# Side-chain swaps in a nanobody against an NTF2 family protein

The target is a nuclear transport factor 2 (NTF2) family protein from Chitinophagaceae, possibly one domain of a longer chain.

Target sequence: MKERAAIVQYYIEGYNEMNLEKMTAYMDPSIEFKNVSNGVVDMQLEGLAAFAEQAEQAMKLFASRKQEIIATRHVDGAVEVDINYHAVLAADLPDGLKKGQELSLDGTSIFTFDKHNKIRSITDIS

The site combines strand residues, including Val40 to Leu45 and Leu103 to Leu105, a helical stretch from Gln54 to Leu61, and a loop from Asp92 to Leu97. The binder is a nanobody, numbered sequentially along its chain.

Starting nanobody: QVQLQESGGGLVQPGGSLRLSCAASGSDLSFFVMGWYRQAPGKQREPVAISSAGGTTNYAEPVKGRFTISRDNAQNKVYLQMNSLKPEDTAVYYCWLKLPYFSTESWGQGTQVTVSS

A model of the two together, with the target as the first chain:
Amino acid sequence: MKERAAIVQYYIEGYNEMNLEKMTAYMDPSIEFKNVSNGVVDMQLEGLAAFAEQAEQAMKLFASRKQEIIATRHVDGAVEVDINYHAVLAADLPDGLKKGQELSLDGTSIFTFDKHNKIRSITDIS
Amino acid sequence: QVQLQESGGGLVQPGGSLRLSCAASGSDLSFFVMGWYRQAPGKQREPVAISSAGGTTNYAEPVKGRFTISRDNAQNKVYLQMNSLKPEDTAVYYCWLKLPYFSTESWGQGTQVTVSS
Repeated sequence: MKERAAIVQYYIEGYNEMNLEKMTAYMDPSIEFKNVSNGVVDMQLEGLAAFAEQAEQAMKLFASRKQEIIATRHVDGAVEVDINYHAVLAADLPDGLKKGQELSLDGTSIFTFDKHNKIRSITDIS
Repeated sequence: QVQLQESGGGLVQPGGSLRLSCAASGSDLSFFVMGWYRQAPGKQREPVAISSAGGTTNYAEPVKGRFTISRDNAQNKVYLQMNSLKPEDTAVYYCWLKLPYFSTESWGQGTQVTVSS
């Protein structure tokens, strides 16, 4: 319970610091990552290498980024967090997005764990 | 402004094949999720095949084993190889890209695929 919530907090701290080592410190090598936007799975990664590669690409897009935990729930060993996400773009991007533009969303992240308290899956829902 | 240009659509008999191509213009698209949606008359636009910058792919269940998405980041292109086409695959196919996690996305104009005798 407390240990798994602390692992989630450490991951989010790593995310906010753009620190891949912290983000992956407690991940099972077979980790699954999924992003669901408006009911559509628009990203699914399997394995630590795929996760790390995508995470490094994401870091290049933002001058800053921050997930803020609004609420935490424990469900059958999983940790669910409601988050508020803010980011500032590092470069001009398609669809009229400009360097320095602020982006935000609200979402939920669901962390599942193996029996050794390693993160087995992360599902981001927005 | 990013421009997405589809090609490769057309009329094909059931069981046939088509290869759709989408060229994307822009300076740094390596992070974007790219893929294909389709819309049949009177229906909502639905996802078909999605590719991340890292090469991970997702397919809608009706097309698994028949359609293959591939991506050429050097040329900013994405392809959809469609095999064993069925009348149910008849739709306008849209090239699509999206900034992960956010609602920001771009759509092509669409290319018609018609599967009919």

Every structure and every effect on binding described here comes from computation, not experiment. Each mutant is compared with the baseline, the best design so far.

## Alanine 53 to valine

Binder Ala53, in CDR2, only grazes target Gln54. With valine, predicted affinity rises, and the swap is kept. Val53 rests against target Met43 and Gln54 and makes backbone-to-backbone hydrogen bonds with Asp42 and Gln44. Valine favors an extended backbone, which may help CDR2 pair with this target strand.

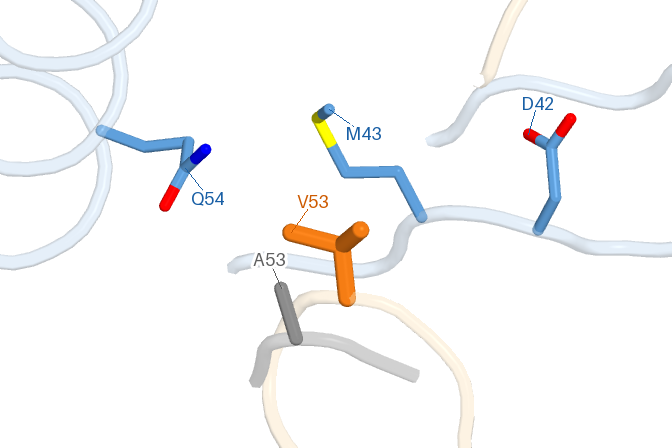
Alanine 53 to valine, with the old binder laid onto the new pose, the old side chain gray, the new one orange, and target Asp42, Met43 and Gln54 blue. The close-ups each come from a single predicted structure, whose polar contacts are dashed; the text follows the consensus of the predictions, so the two can differ.

## Glycine 54 to lysine

Next door, binder Gly54 lightly brushes target Gln44 and Leu45. The lysine mutant scores far below the baseline and is dropped. It has no reliable pose, so we can only guess that the long, positive side chain fits poorly beside the strand.

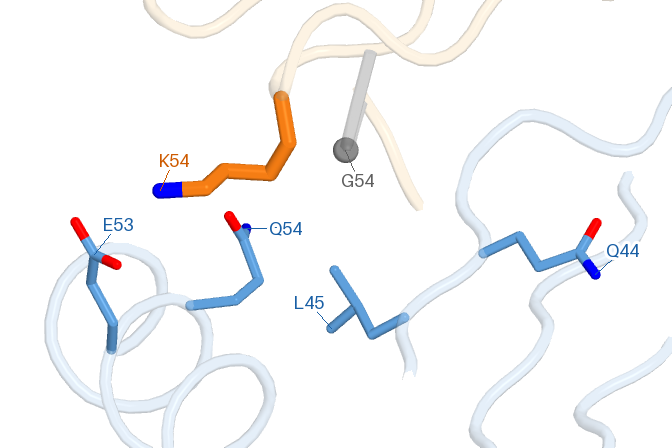
Glycine 54 to lysine, near target Gln44, Leu45, Glu53 and Gln54.

## Threonine 104 to isoleucine

In CDR3, binder Thr104 lies against target Asp95 and Leu97. Predicted affinity is essentially unchanged with isoleucine, so the baseline stands. Ile104 touches target Leu97 and Leu103, a reasonable hydrophobic match. Elsewhere, hydrogen bonds are both gained and lost, and the changes may cancel.

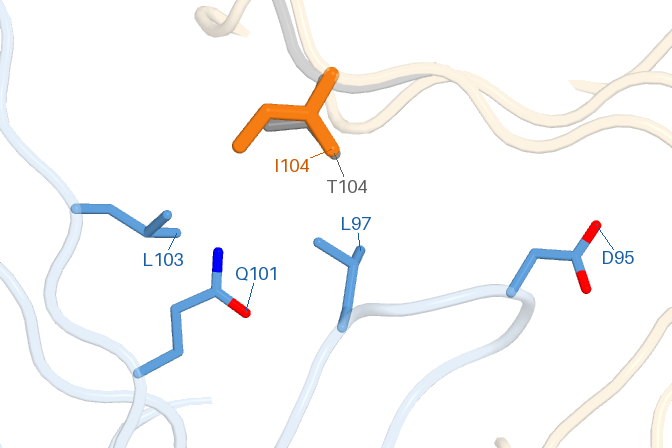
Threonine 104 to isoleucine, near target Asp95, Leu97 and Leu103.

## Valine 53 to tryptophan and phenylalanine 102 to tyrosine

Binder Val53 pairs with the target strand, while Phe102 in CDR3 nestles against target Tyr85, Leu103, Ser104 and Leu105. The double mutant is a poorer predicted binder and is set aside. Its pose is uncertain. Either tryptophan's bulk or tyrosine's hydroxyl in a largely nonpolar patch could be responsible.

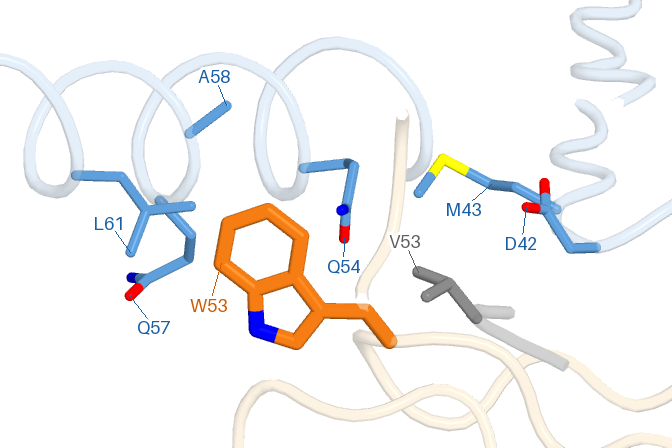
Valine 53 to tryptophan, near target Asp42, Met43, Gln54 and Leu61.

## Proline 100 to methionine and threonine 104 to isoleucine

Binder Pro100, in CDR3, contacts target Met43, and Thr104 still meets Asp95 and Leu97. Predicted affinity increases, and both swaps carry forward. Met100 reaches Ala58 and Leu61 on the target helix, while Ile104 touches Leu97. Since isoleucine alone made little difference, methionine probably supplies the gain, its flexible nonpolar chain reaching a surface that proline does not.

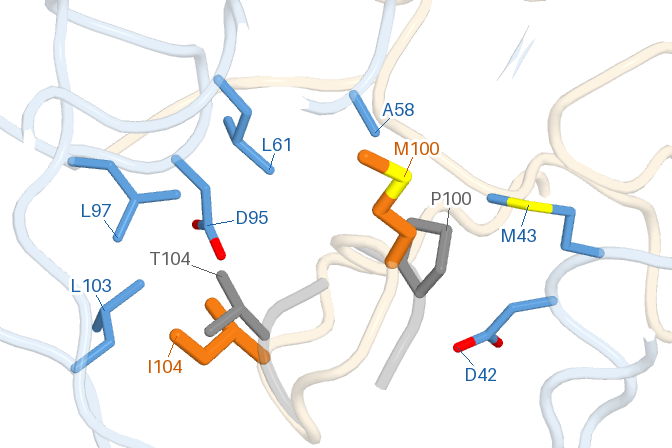
Proline 100 to methionine and threonine 104 to isoleucine, near target Met43, Ala58, Leu61 and Leu97.

## Valine 53 to phenylalanine and methionine 100 to glycine

Binder Val53 now bonds to the backbone of target Asp42 and touches Met43, and binder Met100 leans on the helix. Predicted affinity falls sharply, and neither swap is kept. No dependable pose emerges. Glycine removes the side chain that reached the helix and phenylalanine may crowd the strand, but this mutant cannot separate the two effects.

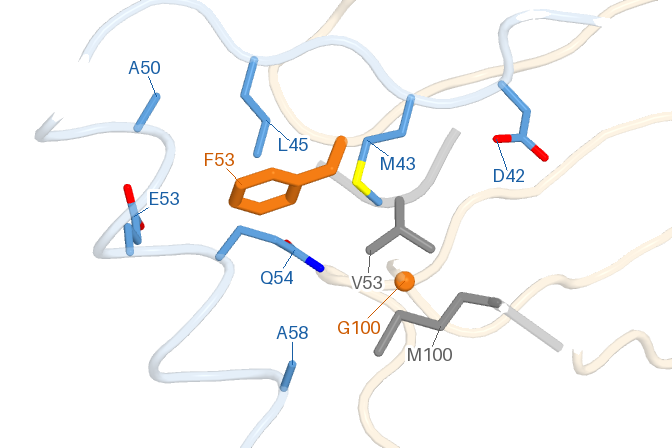
Valine 53 to phenylalanine and methionine 100 to glycine, near target Asp42, Met43, Gln54 and Ala58.

## Glycine 54 to aspartate

In the current baseline, binder Gly54 makes only glancing contact with target Gln54. The aspartate mutant scores above the baseline and replaces it. Asp54 sits against target Met43 and Leu45 and hydrogen-bonds to the backbone of Gln44, while binder Ser52 gains a bond to the backbone of target Val41. A short hydrogen-bond acceptor seems to suit this strand in a way that lysine does not.

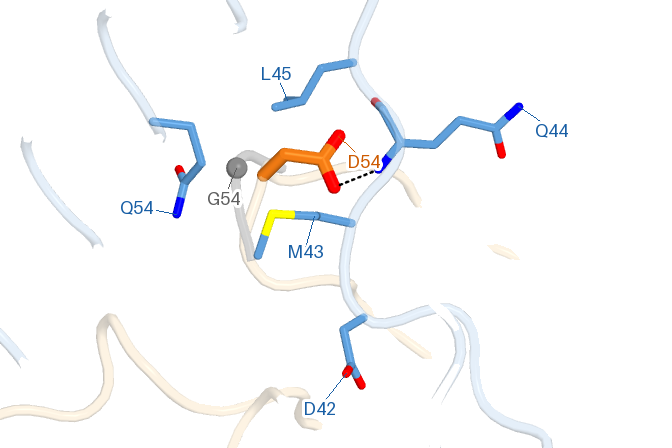
Glycine 54 to aspartate, near target Met43, Gln44 and Leu45.

## Phenylalanine 32 to isoleucine and serine 106 to methionine

Binder Phe32, in CDR1, covers target Leu93 and Pro94, and Ser106 in CDR3 hydrogen-bonds to target Asp95. This mutant is a much poorer predicted binder, so both original residues stay. Ile32 retains only Pro94, and Met106, lacking a hydroxyl, scarcely meets Asp95. Both swaps appear to loosen the hold on the target loop, in unknown shares.

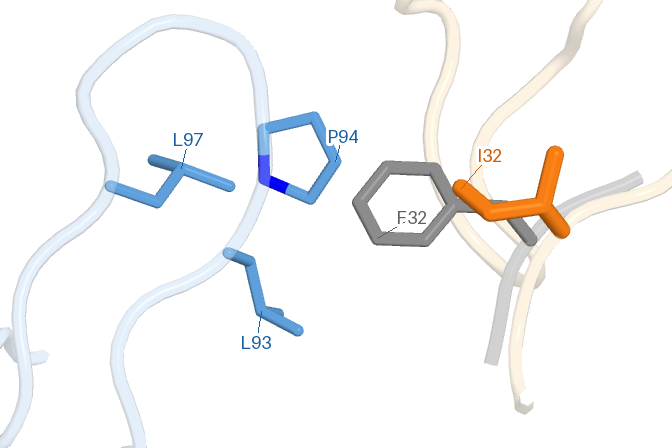
Phenylalanine 32 to isoleucine, near target Leu93, Pro94 and Leu97.

## Phenylalanine 31 to isoleucine

Binder Phe31, also in CDR1, spans target Lys60, Leu61 and Leu93. With isoleucine, predicted affinity decreases steeply, and the swap is discarded. Ile31 touches only target Pro94, and binder Met100 also loses the helix. Hydrophobicity alone is apparently not enough: bridging helix and loop may take the ring's breadth.

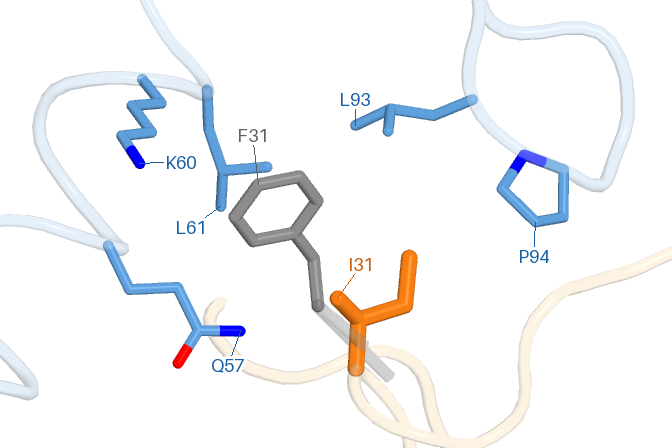
Phenylalanine 31 to isoleucine, near target Lys60, Leu61, Leu93 and Pro94.

## Tyrosine 101 to leucine

In CDR3, binder Tyr101 contacts target Asn35, Met43, Leu61 and Phe62, and makes a backbone hydrogen bond to Asp42. Leucine scores below the baseline and is not kept. It preserves that bond and touches target Phe62 and Tyr85, but gives up Asn35, Met43 and Leu61. The smaller side chain probably fills the space between strand and helix less completely.

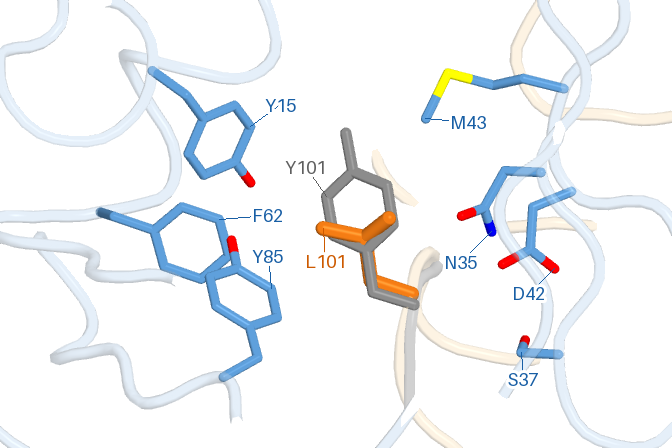
Tyrosine 101 to leucine, near target Asn35, Asp42, Met43, Phe62 and Tyr85.

## Lysine 98 to arginine

Binder Lys98, in CDR3, forms a salt bridge with target Asp42, hydrogen-bonds to Ser37, and lies against Ser37 and Val40. Arginine keeps the charge, yet predicted affinity falls a long way, and lysine stays. Arg98 retains the salt bridge and bonds to the backbone of target Ser37, but both it and binder Trp96 lose target Val40. The wider guanidinium group may disturb the packing, though these modest changes do not fully explain so large a drop.

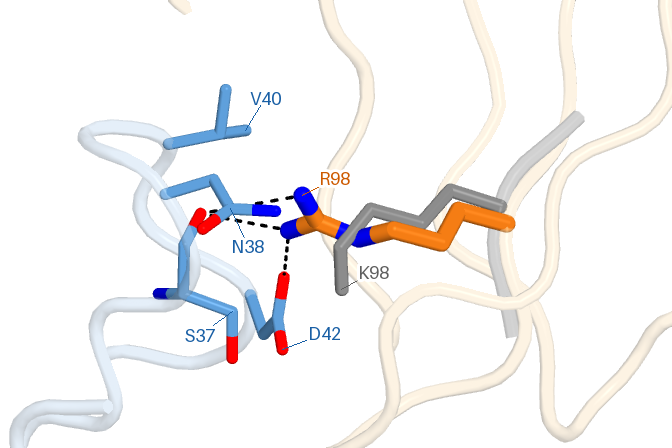
Lysine 98 to arginine, near target Ser37, Asn38, Val40 and Asp42.

## Valine 53 to phenylalanine

Binder Val53 now has one steady interaction, its backbone bond with target Asp42. Phenylalanine, this time alone, scores far below the baseline and is dropped. Phe53 touches target Gln54, but the backbone bond is gone. The ring likely pushes CDR2 off the strand, which could also have contributed to the earlier result with glycine at binder position 100.

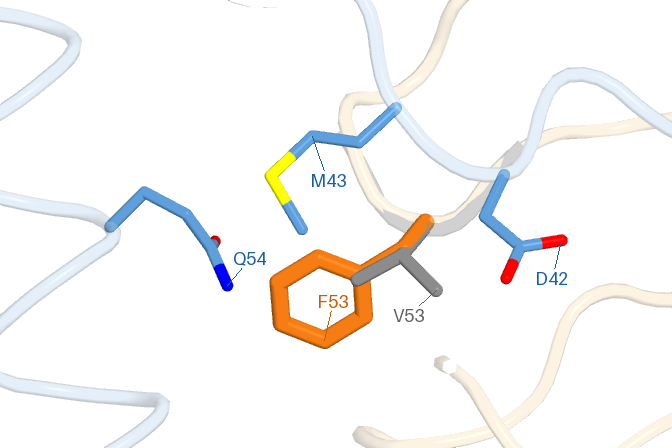
Valine 53 to phenylalanine, near target Asp42, Met43 and Gln54.

## Glycine 26 to aspartate

Binder Gly26, in CDR1, has no lasting contact with the target. The aspartate mutant scores about level with the baseline, which is retained. Asp26 just skims target Pro94, so the position is probably too peripheral for this swap to matter.

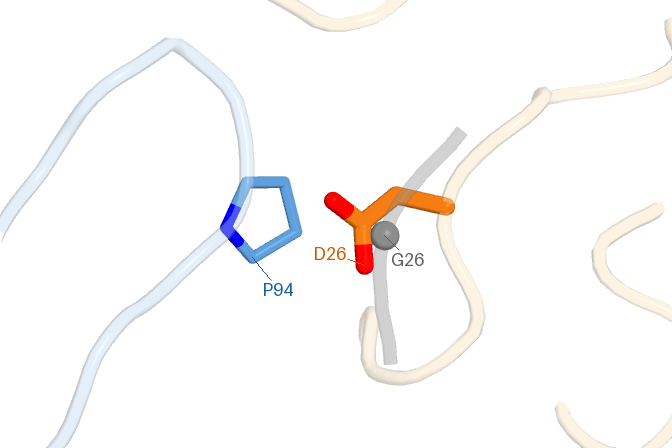
Glycine 26 to aspartate, near target Pro94.

## Valine 53 to lysine

We return to binder Val53 and its backbone bond with target Asp42. Lysine makes a far poorer predicted binder, and valine remains. Lys53 touches target Gln54 and hydrogen-bonds to Gln57, but the Asp42 bond disappears, as does binder Met100's contact with the helix. As with phenylalanine, a larger side chain seems incompatible with the strand pairing.

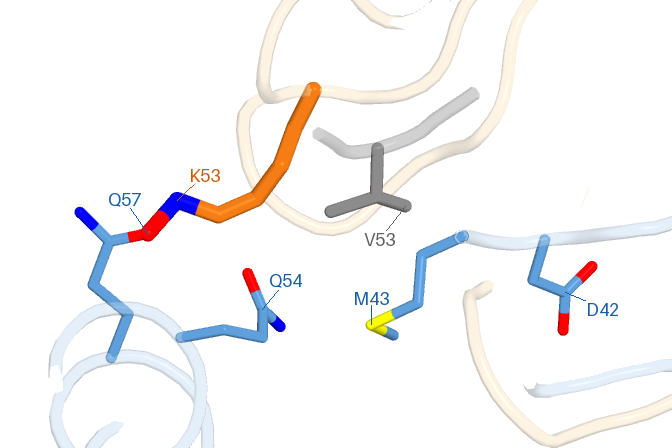
Valine 53 to lysine, near target Asp42, Met43, Gln54 and Gln57.

## Phenylalanine 102 to proline

Binder Phe102 sits among target Phe62, Leu103, Ser104 and Leu105. Predicted affinity decreases greatly with proline, and the swap is rejected. The mutant cannot be placed with confidence. Proline removes the aromatic ring and constrains the CDR3 backbone, and either change could be costly.

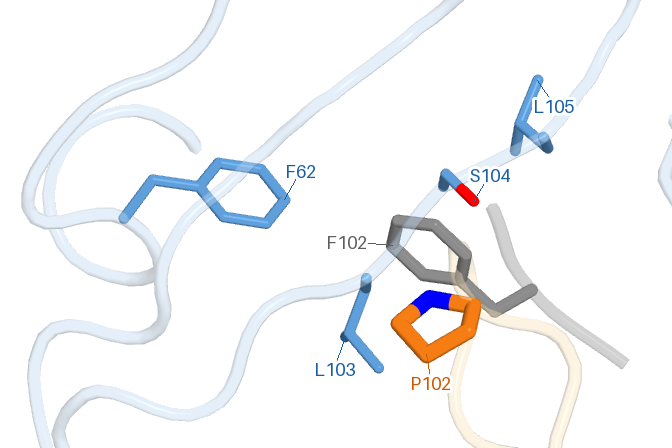
Phenylalanine 102 to proline, with the mutant laid onto the earlier design's pose, near target Phe62, Leu103, Ser104 and Leu105.

## What this target wants from a binder

The best design carries four swaps: alanine 53 to valine, glycine 54 to aspartate, proline 100 to methionine and threonine 104 to isoleucine. It is a far better predicted binder than the start, with an interface modelled at moderate confidence.

Final nanobody: QVQLQESGGGLVQPGGSLRLSCAASGSDLSFFVMGWYRQAPGKQREPVAISSVDGTTNYAEPVKGRFTISRDNAQNKVYLQMNSLKPEDTAVYYCWLKLMYFSIESWGQGTQVTVSS

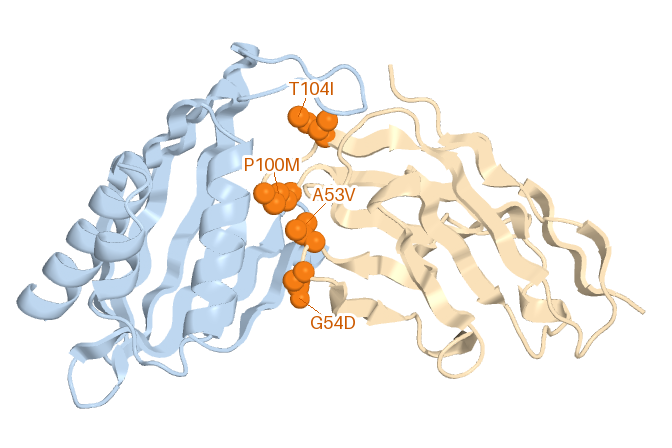
The whole final complex, with the target pale blue, the binder pale orange, and side chains that differ from the start as orange spheres.

Along the target strand around Asp42, the predictions favor a compact valine at binder position 53, a short hydrogen-bond acceptor at 54, and lysine at 98 for the salt bridge. Toward the helix, they favor a flexible nonpolar chain at binder position 100. They also favor aromatic rings at binder positions 31, 101 and 102, which respectively bridge helix and loop, fill the space beside target Met43, and cover the patch around target Phe62 and Leu105. Binder Phe32 and Ser106 appear worth keeping against the target loop, although they were only changed together. Positions 26 and 104 tolerate the swaps tried.

The predictions argue against large side chains at binder position 53, lysine at 54, arginine at 98, and the replacement of these aromatic rings with smaller aliphatic groups.